How does a binder grip a surface where exposed aromatic rings lie among charges of both signs? This site on a calcium-binding protein from Nostocales poses that problem: its strands offer nonpolar packing, but acidic side chains and a basic loop need suitable polar partners. The binder is a 115-residue nanobody with three binding loops, CDR1, CDR2 and CDR3.

Target sequence: MGWYYYLDDRLHFPFQAKWISRKRPEGRDVEVIEMSPEDDCLHDMFVEVRYQEGTVDDIFSARLSEINPIDVNEETAEAVADWHYWVAQGYEF

Starting nanobody: QLQLVESGGGLVQAGGSMRLSCAASRNTRYYEMGWHRQAPGKQRELVAKISSRYTSYADSVKGRFTISRDNTKNTVYLQMNSLKVEDTAVYYCAAFDPEDDEQYWGQGTQVTVSS

This is the structural model for those sequences.
Amino acid sequence: MGWYYYLDDRLHFPFQAKWISRKRPEGRDVEVIEMSPEDDCLHDMFVEVRYQEGTVDDIFSARLSEINPIDVNEETAEAVADWHYWVAQGYEF
Amino acid sequence: QLQLVESGGGLVQAGGSMRLSCAASRNTRYYEMGWHRQAPGKQRELVAKISSRYTSYADSVKGRFTISRDNTKNTVYLQMNSLKVEDTAVYYCAAFDPEDDEQYWGQGTQVTVSS
Repeated sequence: MGWYYYLDDRLHFPFQAKWISRKRPEGRDVEVIEMSPEDDCLHDMFVEVRYQEGTVDDIFSARLSEINPIDVNEETAEAVADWHYWVAQGYEF
Repeated sequence: QLQLVESGGGLVQAGGSMRLSCAASRNTRYYEMGWHRQAPGKQRELVAKISSRYTSYADSVKGRFTISRDNTKNTVYLQMNSLKVEDTAVYYCAAFDPEDDEQYWGQGTQVTVSS
């Protein structure tokens, strides 16, 4: 609850990012356009990403822990890093 | 392993309505869900898709069909109104996990629109 509003306030949308998963460690280029609705973030933090590759051009909800910002301002970089650190510690929110 | 089970198909008169359901065996909230159809002698085509809160429709069904989902039931719906004979097809539920690049299909349900 506190995390959602902190991230929503600090992240400067839109921004470019890599969307990284275990199956795709090289990641995919995405544009992060907004926080997912608060009701979707009860157990994890999600963002809406625009994914364009070939003929695919769709918006998906992606876990913020899987998003690595590219060339973002300091405030956005810090906010994402804060969330990544929190998740890496295994804390629940 | 994700399983998709369609229901609600059958015979309907032209101008009628029908609602298809696709029940998923686990949470698909973050997947792109969709309906495809395949008429005899034709290639399977996308009818409608929903990802996050965004929907998209084939031109041939815009204004007549509505895709929706209920994440509490892991179920996706296709409301089909003003049905035409050319809507006759097997309708397939599809789920795409963009994180793992995995596509899943149901077994299909027959929709037959009679004049």

All structures and binding changes here come from computational prediction, not measurement. Numbering runs sequentially along each chain rather than by an antibody scheme, and residues are the binder's unless marked as the target's. Each design is made from, and compared with, the best so far, called the parent sequence.

## Design 1

Do phenylalanine in place of Ser52, isoleucine in place of Phe96 and tryptophan in place of Asp101 make the nanobody a weaker binder?

Result: Yes, it is predicted to be far weaker. In the parent sequence, which stays, Ser52 hydrogen-bonds to target Glu48, Phe96 rests on target Phe60, and Asp101 forms a salt bridge with target Arg24. The variant cannot be placed reliably, so its contacts are unknown.

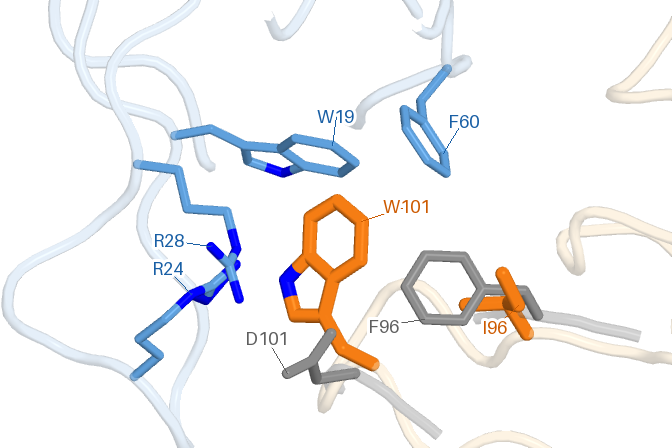
Tryptophan in place of Asp101 and isoleucine in place of Phe96 near target Arg24 and Phe60, with old side chains gray, new ones orange and target residues blue. Dashes in these pictures mark polar contacts in a single prediction; the text counts only contacts that most of the models share.

## Design 2

May I ask whether tyrosine in place of Ser51, lysine in place of Ser52 and methionine in place of Pro98 are bad news for binding?

Result: Yes, the prediction is very bad news, with no dependable binding arrangement. The original serines hydrogen-bond to the target's Ile59 backbone and Glu48, while Pro98 lies against target Trp19 and Phe60. Three larger side chains may crowd these close approaches.

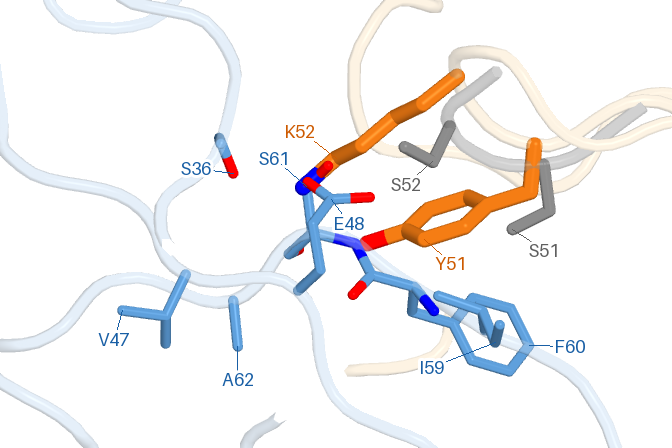
Lysine in place of Ser52 and tyrosine in place of Ser51, laid onto the parent's pose near target Glu48 and Ile59.

## Design 3

Does the variant with asparagine in place of Lys49 and leucine in place of Ser51 represent an improvement?

Result: No, a large predicted regression. Asparagine lacks the charge that pairs Lys49 with target Asp58, and leucine lacks the hydroxyl Ser51 offers the target's Ile59 backbone. Either loss could matter, though the new geometry is uncertain.

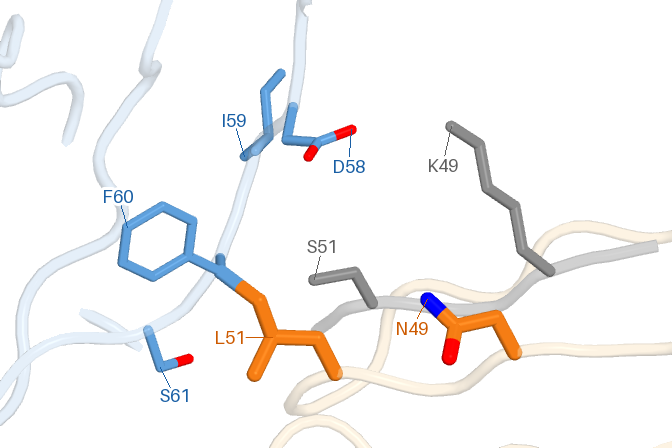
Leucine in place of Ser51 and asparagine in place of Lys49, near target Asp58 and Ile59.

## Design 4

Can you tell whether aspartate in place of Glu32 and serine in place of Asp100 improve or worsen binding?

Result: They sharply worsen predicted binding, leaving no trustworthy complex. Glu32 touches target Phe60 and the like-charged target Asp58; aspartate keeps that charge with less reach. Serine removes a negative charge beside target Lys23, possibly a useful attraction.

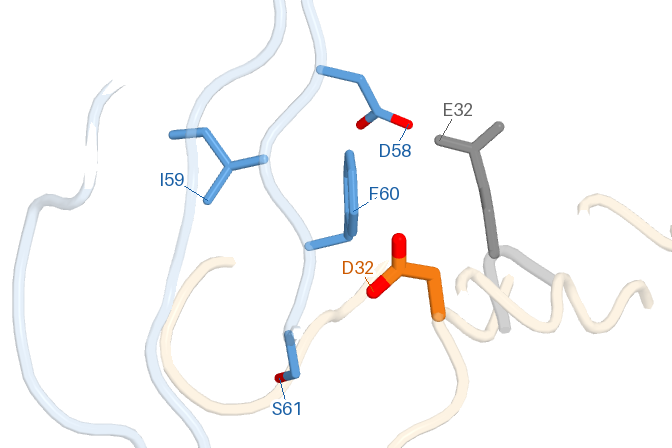
Aspartate in place of Glu32, near target Asp58 and Phe60.

## Design 5

Is the variant with glutamine in place of Glu32 and alanine in place of Pro98 a stronger binder than the parent sequence?

Result: Yes, it is predicted to be far stronger, and it becomes the parent sequence. Gln32 in CDR1 still touches target Phe60, but now hydrogen-bonds to target Asp58 where two acids previously met. Ala98 in CDR3 preserves proline's packing against target Trp19 and Phe60 and its backbone bond to target Arg28. Relief of repulsion is a plausible explanation, although neither change is tested alone.

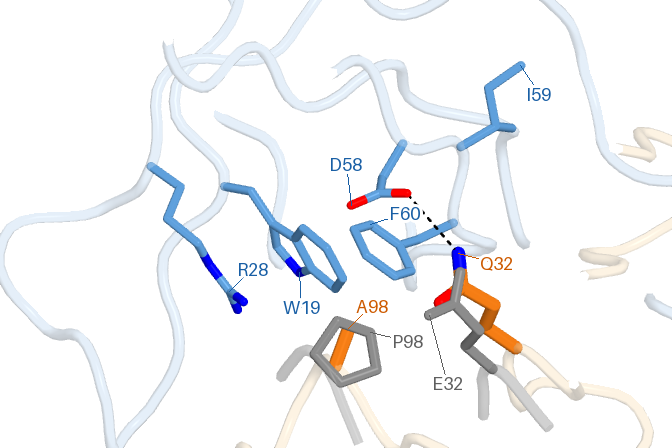
Alanine in place of Pro98 and glutamine in place of Glu32, near target Trp19, Asp58 and Phe60.

## Design 6

Do lysine in place of Arg29, glycine in place of Ser51 and threonine in place of Ser52 weaken binding?

Result: Yes, predicted binding is much weaker, and the nanobody's placement is uncertain. Arg29 forms a salt bridge with target Asp40, Ser51 bonds to the target's Ile59 backbone, and Ser52 now only grazes the target. Lysine's different geometry or the missing hydroxyl at 51 might be responsible.

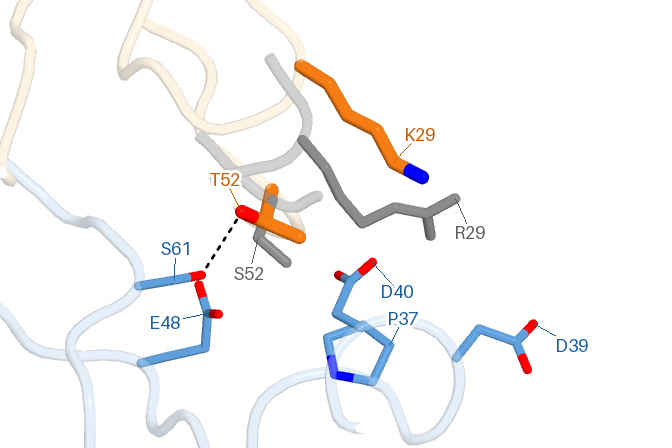
Threonine in place of Ser52 and lysine in place of Arg29, near target Asp40 and Glu48.

## Design 7

Are leucine in place of Arg29, tyrosine in place of Ser52 and glycine in place of Asp101 bad news for binding?

Result: Yes, very bad news for modelled binding. Leucine and glycine cannot maintain the salt bridges to target Asp40 and Arg24, and tyrosine may be too bulky near target Pro37. No reliable structure emerges to separate these possibilities.

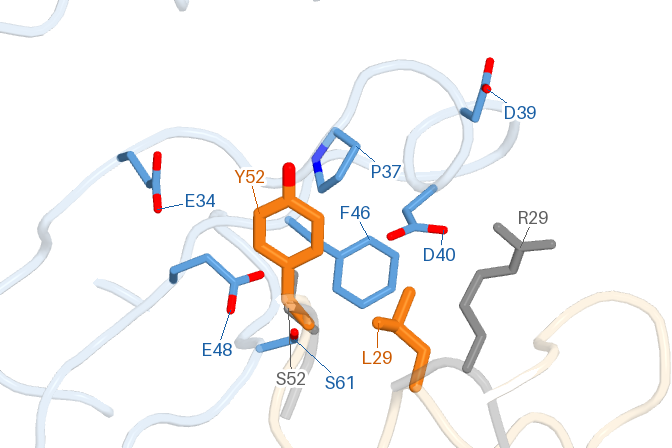
Tyrosine in place of Ser52 and leucine in place of Arg29, near target Pro37, Asp40 and Glu48.

## Design 8

Do valine in place of Ala98 and aspartate in place of Glu102 represent an improvement?

Result: No, a large computed regression. Val98 still meets target Trp19 and Phe60, and Asp102 keeps the salt bridge to target Lys23. Elsewhere, Tyr30 leaves target Asp40, and Glu99's backbone bond moves from target Ser21 to target Arg24. The contacts do not clearly explain so large a drop.

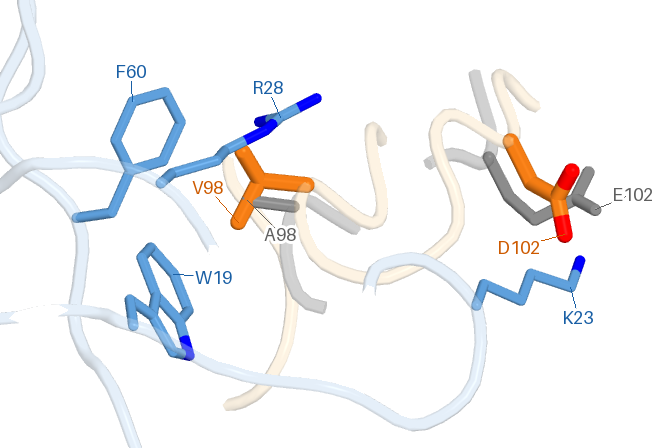
Valine in place of Ala98 and aspartate in place of Glu102, near target Trp19, Lys23 and Phe60.

## Design 9

Do valine in place of Tyr54 and tyrosine in place of Glu99 improve or worsen binding?

Result: They greatly worsen predicted binding, with no settled placement. Tyr54 spans the target's Ile33, Glu34, Glu48 and Ile59 and hydrogen-bonds to that glutamate at 34, a job valine seems too small and nonpolar to do. Tyrosine at 99 cannot replace the salt bridge to target Arg63.

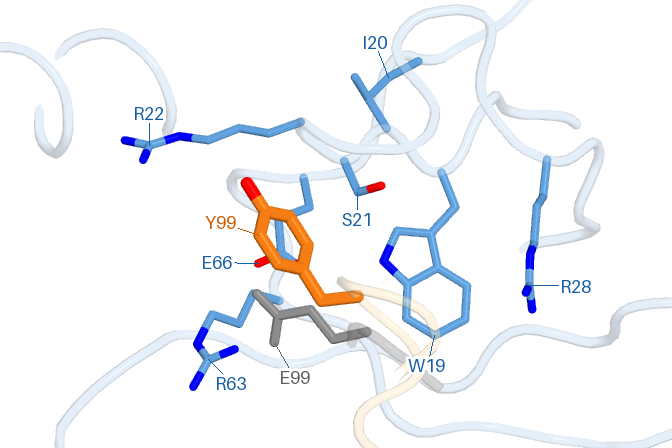
Tyrosine in place of Glu99, near target Ser21, Arg63 and Glu66.

## Design 10

Is the variant with methionine in place of Arg53 and tryptophan in place of Tyr54 stronger than the parent sequence?

Result: No, it is predicted to be weaker. Met53 lies against target Glu34 and Pro37, whereas arginine only brushes the latter, and Trp54 retains most of tyrosine's contacts, including the hydrogen bond. Tyr30 loses its hold on target Asp40, which may outweigh the added packing.

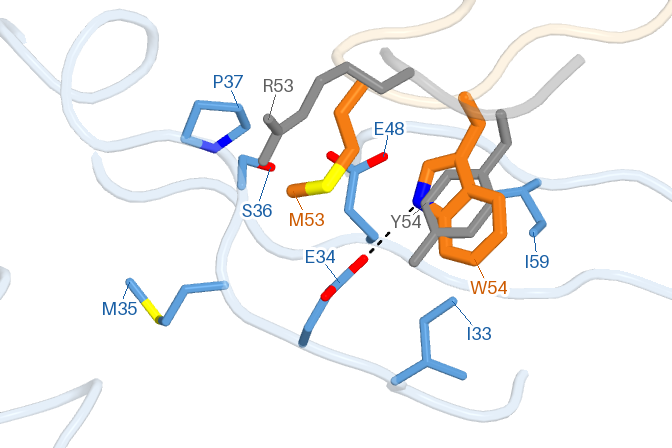
Tryptophan in place of Tyr54 and methionine in place of Arg53, near target Glu34, Pro37 and Ile59.

## Design 11

Do lysine in place of Arg29 and aspartate in place of Ser52 make a weaker binder?

Result: Yes, far weaker by prediction, without a credible bound arrangement. Lysine may imitate arginine's pairing with target Asp40 poorly, while aspartate brings a potentially repulsive charge near target Glu48.

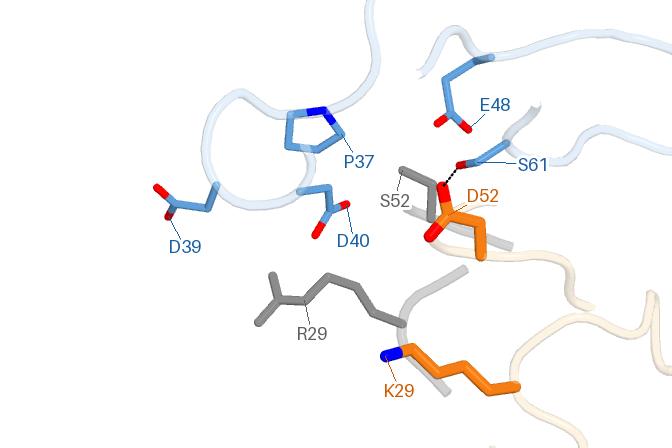
Aspartate in place of Ser52 and lysine in place of Arg29, near target Asp40 and Glu48.

## Design 12

May I ask whether isoleucine in place of Tyr30 and asparagine in place of Tyr54 are bad news?

Result: Yes, very bad news for predicted binding. Ile30 only skims target Phe46 and loses tyrosine's contacts with target Asp40. Asn54 exchanges broad packing and the bond to target Glu34 for a hydrogen bond to target Asp58, which loses its salt bridge with Lys49. The new polar contacts apparently cannot compensate for two missing rings.

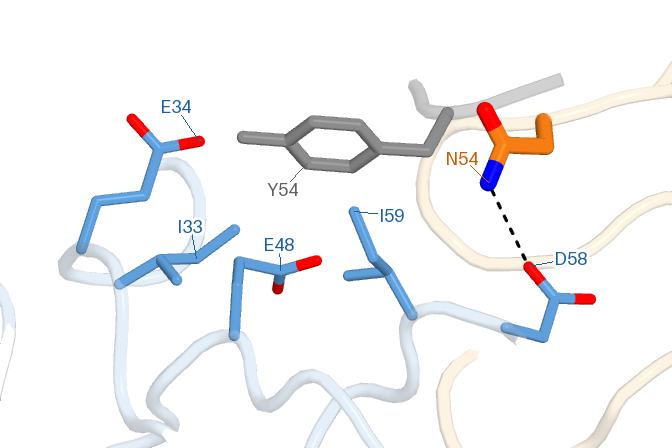
Asparagine in place of Tyr54, near target Glu34, Asp58 and Ile59.

## Design 13

Do phenylalanine in place of Ala98, glutamine in place of Glu99 and valine in place of Asp100 represent an improvement?

Result: No, a steep predicted regression, with the new contacts unresolved. Phenylalanine may overfill alanine's space against target Trp19 and Phe60. The other changes remove negative charges beside target Arg63 and Lys23, so bulk cannot be blamed alone.

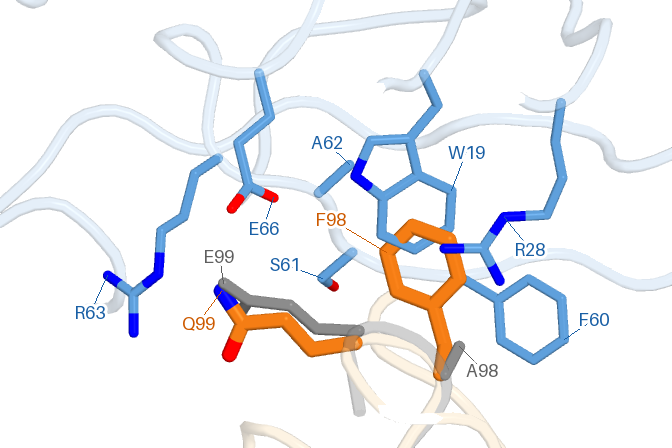
Glutamine in place of Glu99 and phenylalanine in place of Ala98, laid onto the parent's pose near target Trp19, Phe60 and Arg63.

## Design 14

Can you tell whether isoleucine in place of Tyr30 and methionine in place of Gln32 improve or worsen binding?

Result: They worsen computed binding severely, and no convincing complex forms. Tyr30 and Gln32 each combine packing, against target Phe46 and Phe60 respectively, with a hydrogen bond. Nonpolar replacements probably serve only part of that role.

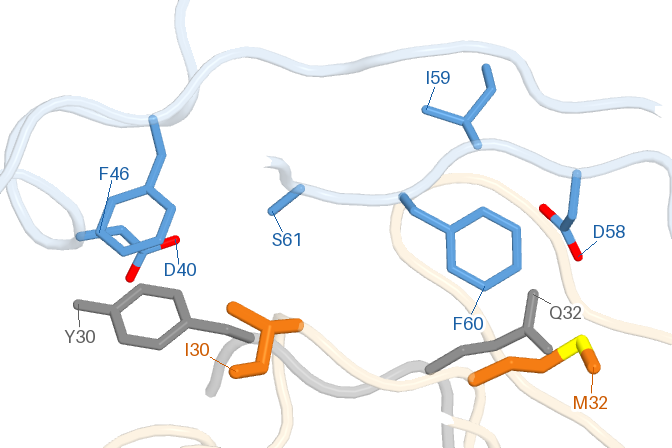
Isoleucine in place of Tyr30 and methionine in place of Gln32, near target Phe46, Asp58 and Phe60.

## Design 15

Is the variant with aspartate in place of Gln32 and glycine in place of Ser52 stronger than the parent sequence?

Result: No, it is predicted to be much weaker, and its position is unclear. Aspartate replaces a hydrogen-bond donor beside target Asp58 with a like charge, plausibly restoring repulsion. Ser52 makes little contact, but glycine could loosen CDR2.

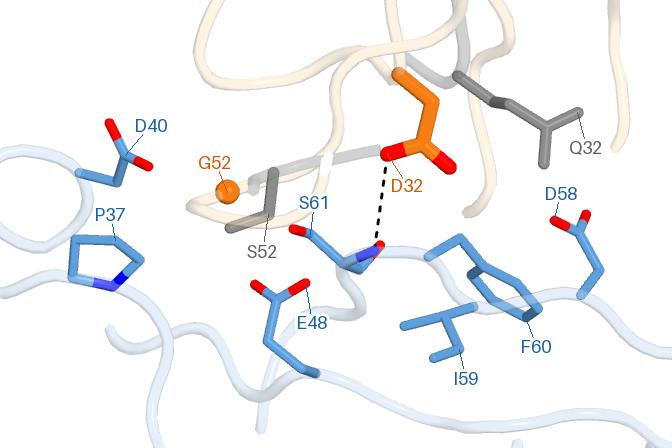
Aspartate in place of Gln32 and glycine in place of Ser52, near target Glu48, Asp58 and Phe60.

## Design 16

Do histidine in place of Tyr30, tryptophan in place of Phe96 and serine in place of Glu99 make a weaker binder?

Result: No, a stronger one by prediction, and all three changes enter the parent sequence. His30 keeps a ring against target Phe46 while releasing target Asp40. The larger Trp96 reaches target Trp19 as well as target Phe60. Ser99 gives up the salt bridge to target Arg63 but hydrogen-bonds to both it and target Glu66, formerly a like-charged neighbor. Broader packing and reduced repulsion may both contribute.

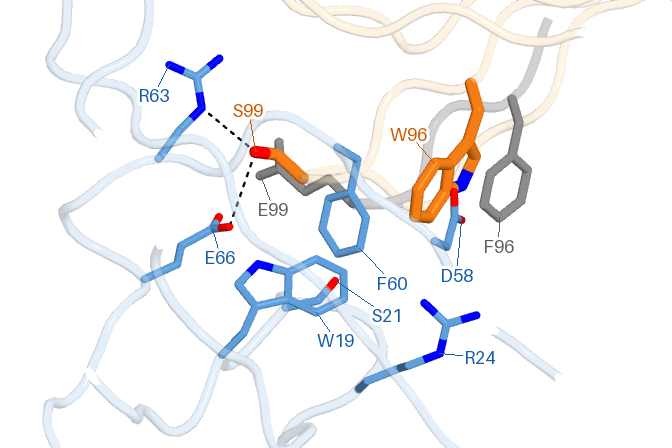
Serine in place of Glu99 and tryptophan in place of Phe96, near target Trp19, Phe60, Arg63 and Glu66.

## Design 17

Are methionine in place of Tyr31 and glutamate in place of Asp101 bad news for binding?

Result: No, the prediction is good news, and both join the parent sequence. Glu101 trades aspartate's salt bridge to target Arg24 for packing against the target's Trp19, Ser21 and Lys23, with hydrogen bonds to the last two. Ala98 adds a backbone bond to target Trp19 and touches target Ala62. Glutamate's extra reach may help; neither residue at 31 contacts the target steadily, but an indirect contribution remains possible.

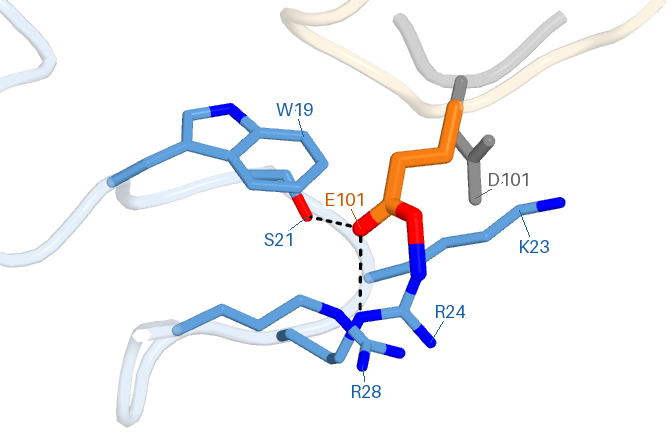
Glutamate in place of Asp101, near target Trp19, Ser21, Lys23 and Arg24.

## Design 18

Do glutamine in place of Arg53, proline in place of Asp100 and leucine in place of Glu102 represent an improvement?

Result: No, a large predicted regression. Gln53 reduces a salt bridge with target Glu34 to a hydrogen bond, and Leu102 abandons the bridge to target Lys23. Pro100 touches target Arg28 instead of target Arg22, while Trp96 leaves target Trp19. Lost charge pairing and a reshaped CDR3 are both plausible causes.

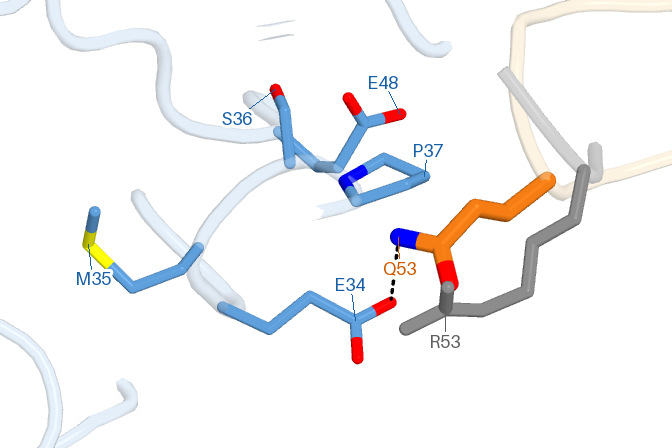
Glutamine in place of Arg53, near target Glu34 and Pro37.

## Design 19

Do glutamine in place of His30 and isoleucine in place of Ser51 improve or worsen binding?

Result: They greatly worsen modelled binding. Gln30 retains contact with target Phe46 and adds a bond to the target's Asp40 backbone. Ile51 packs more widely than serine but loses its bond to the target's Ser61 backbone. Trp96's packing and Ala98's backbone bond with target Trp19 also disappear, suggesting that the nanobody sits differently.

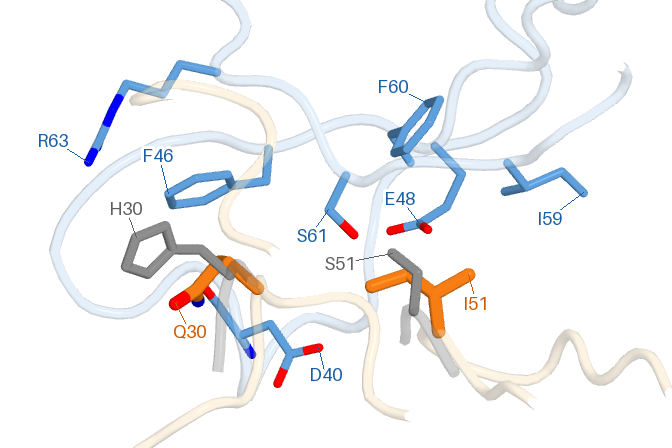
Isoleucine in place of Ser51 and glutamine in place of His30, near target Phe46, Phe60 and Ser61.

## What the target wants

Design 17 is the best overall, with a confidently modelled interface and far better predicted binding than the start. It carries His30, Met31, Gln32, Trp96, Ala98, Ser99 and Glu101.

Final sequence: QLQLVESGGGLVQAGGSMRLSCAASRNTRHMQMGWHRQAPGKQRELVAKISSRYTSYADSVKGRFTISRDNTKNTVYLQMNSLKVEDTAVYYCAAWDASDEEQYWGQGTQVTVSS

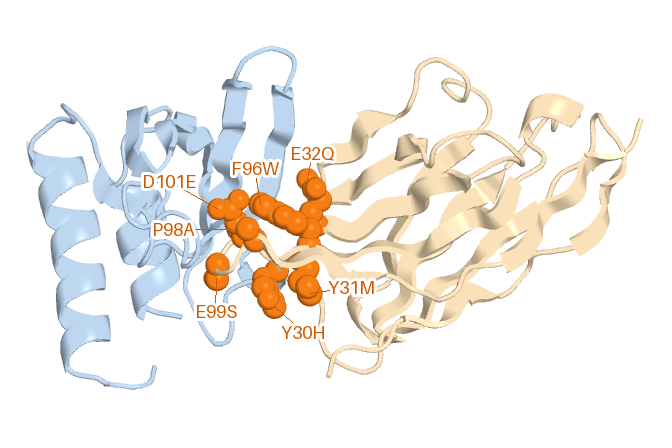
The final complex, with the target pale blue, the binder pale orange and side chains that differ from the start as orange spheres.

Because changes always come in groups, preferences at single positions are inferences. At the center, the predictions favor a large aromatic at 96 and a small residue at 98, together covering target Trp19 and Phe60. Around them, they favor a ring at 30 against target Phe46 and tyrosine at 54, which packs against target Ile59 and hydrogen-bonds to target Glu34.

Among polar groups, they favor neutral Gln32 beside target Asp58, Ser99 between target Arg63 and Glu66, and Ser51 against the target's strand backbone. Positive Arg29, Lys49 and Arg53 pair with the target's Asp40, Asp58 and Glu34. Negative Asp97 and Glu102 pair with the target's Arg63 and Lys23, while Glu101 lies along its basic loop.

The predictions disfavor designs that put an acid at 32, add bulk at 51, 52 or 98, remove the rings at 30 or 54, or strip away the salt bridges at 29, 49 and 102.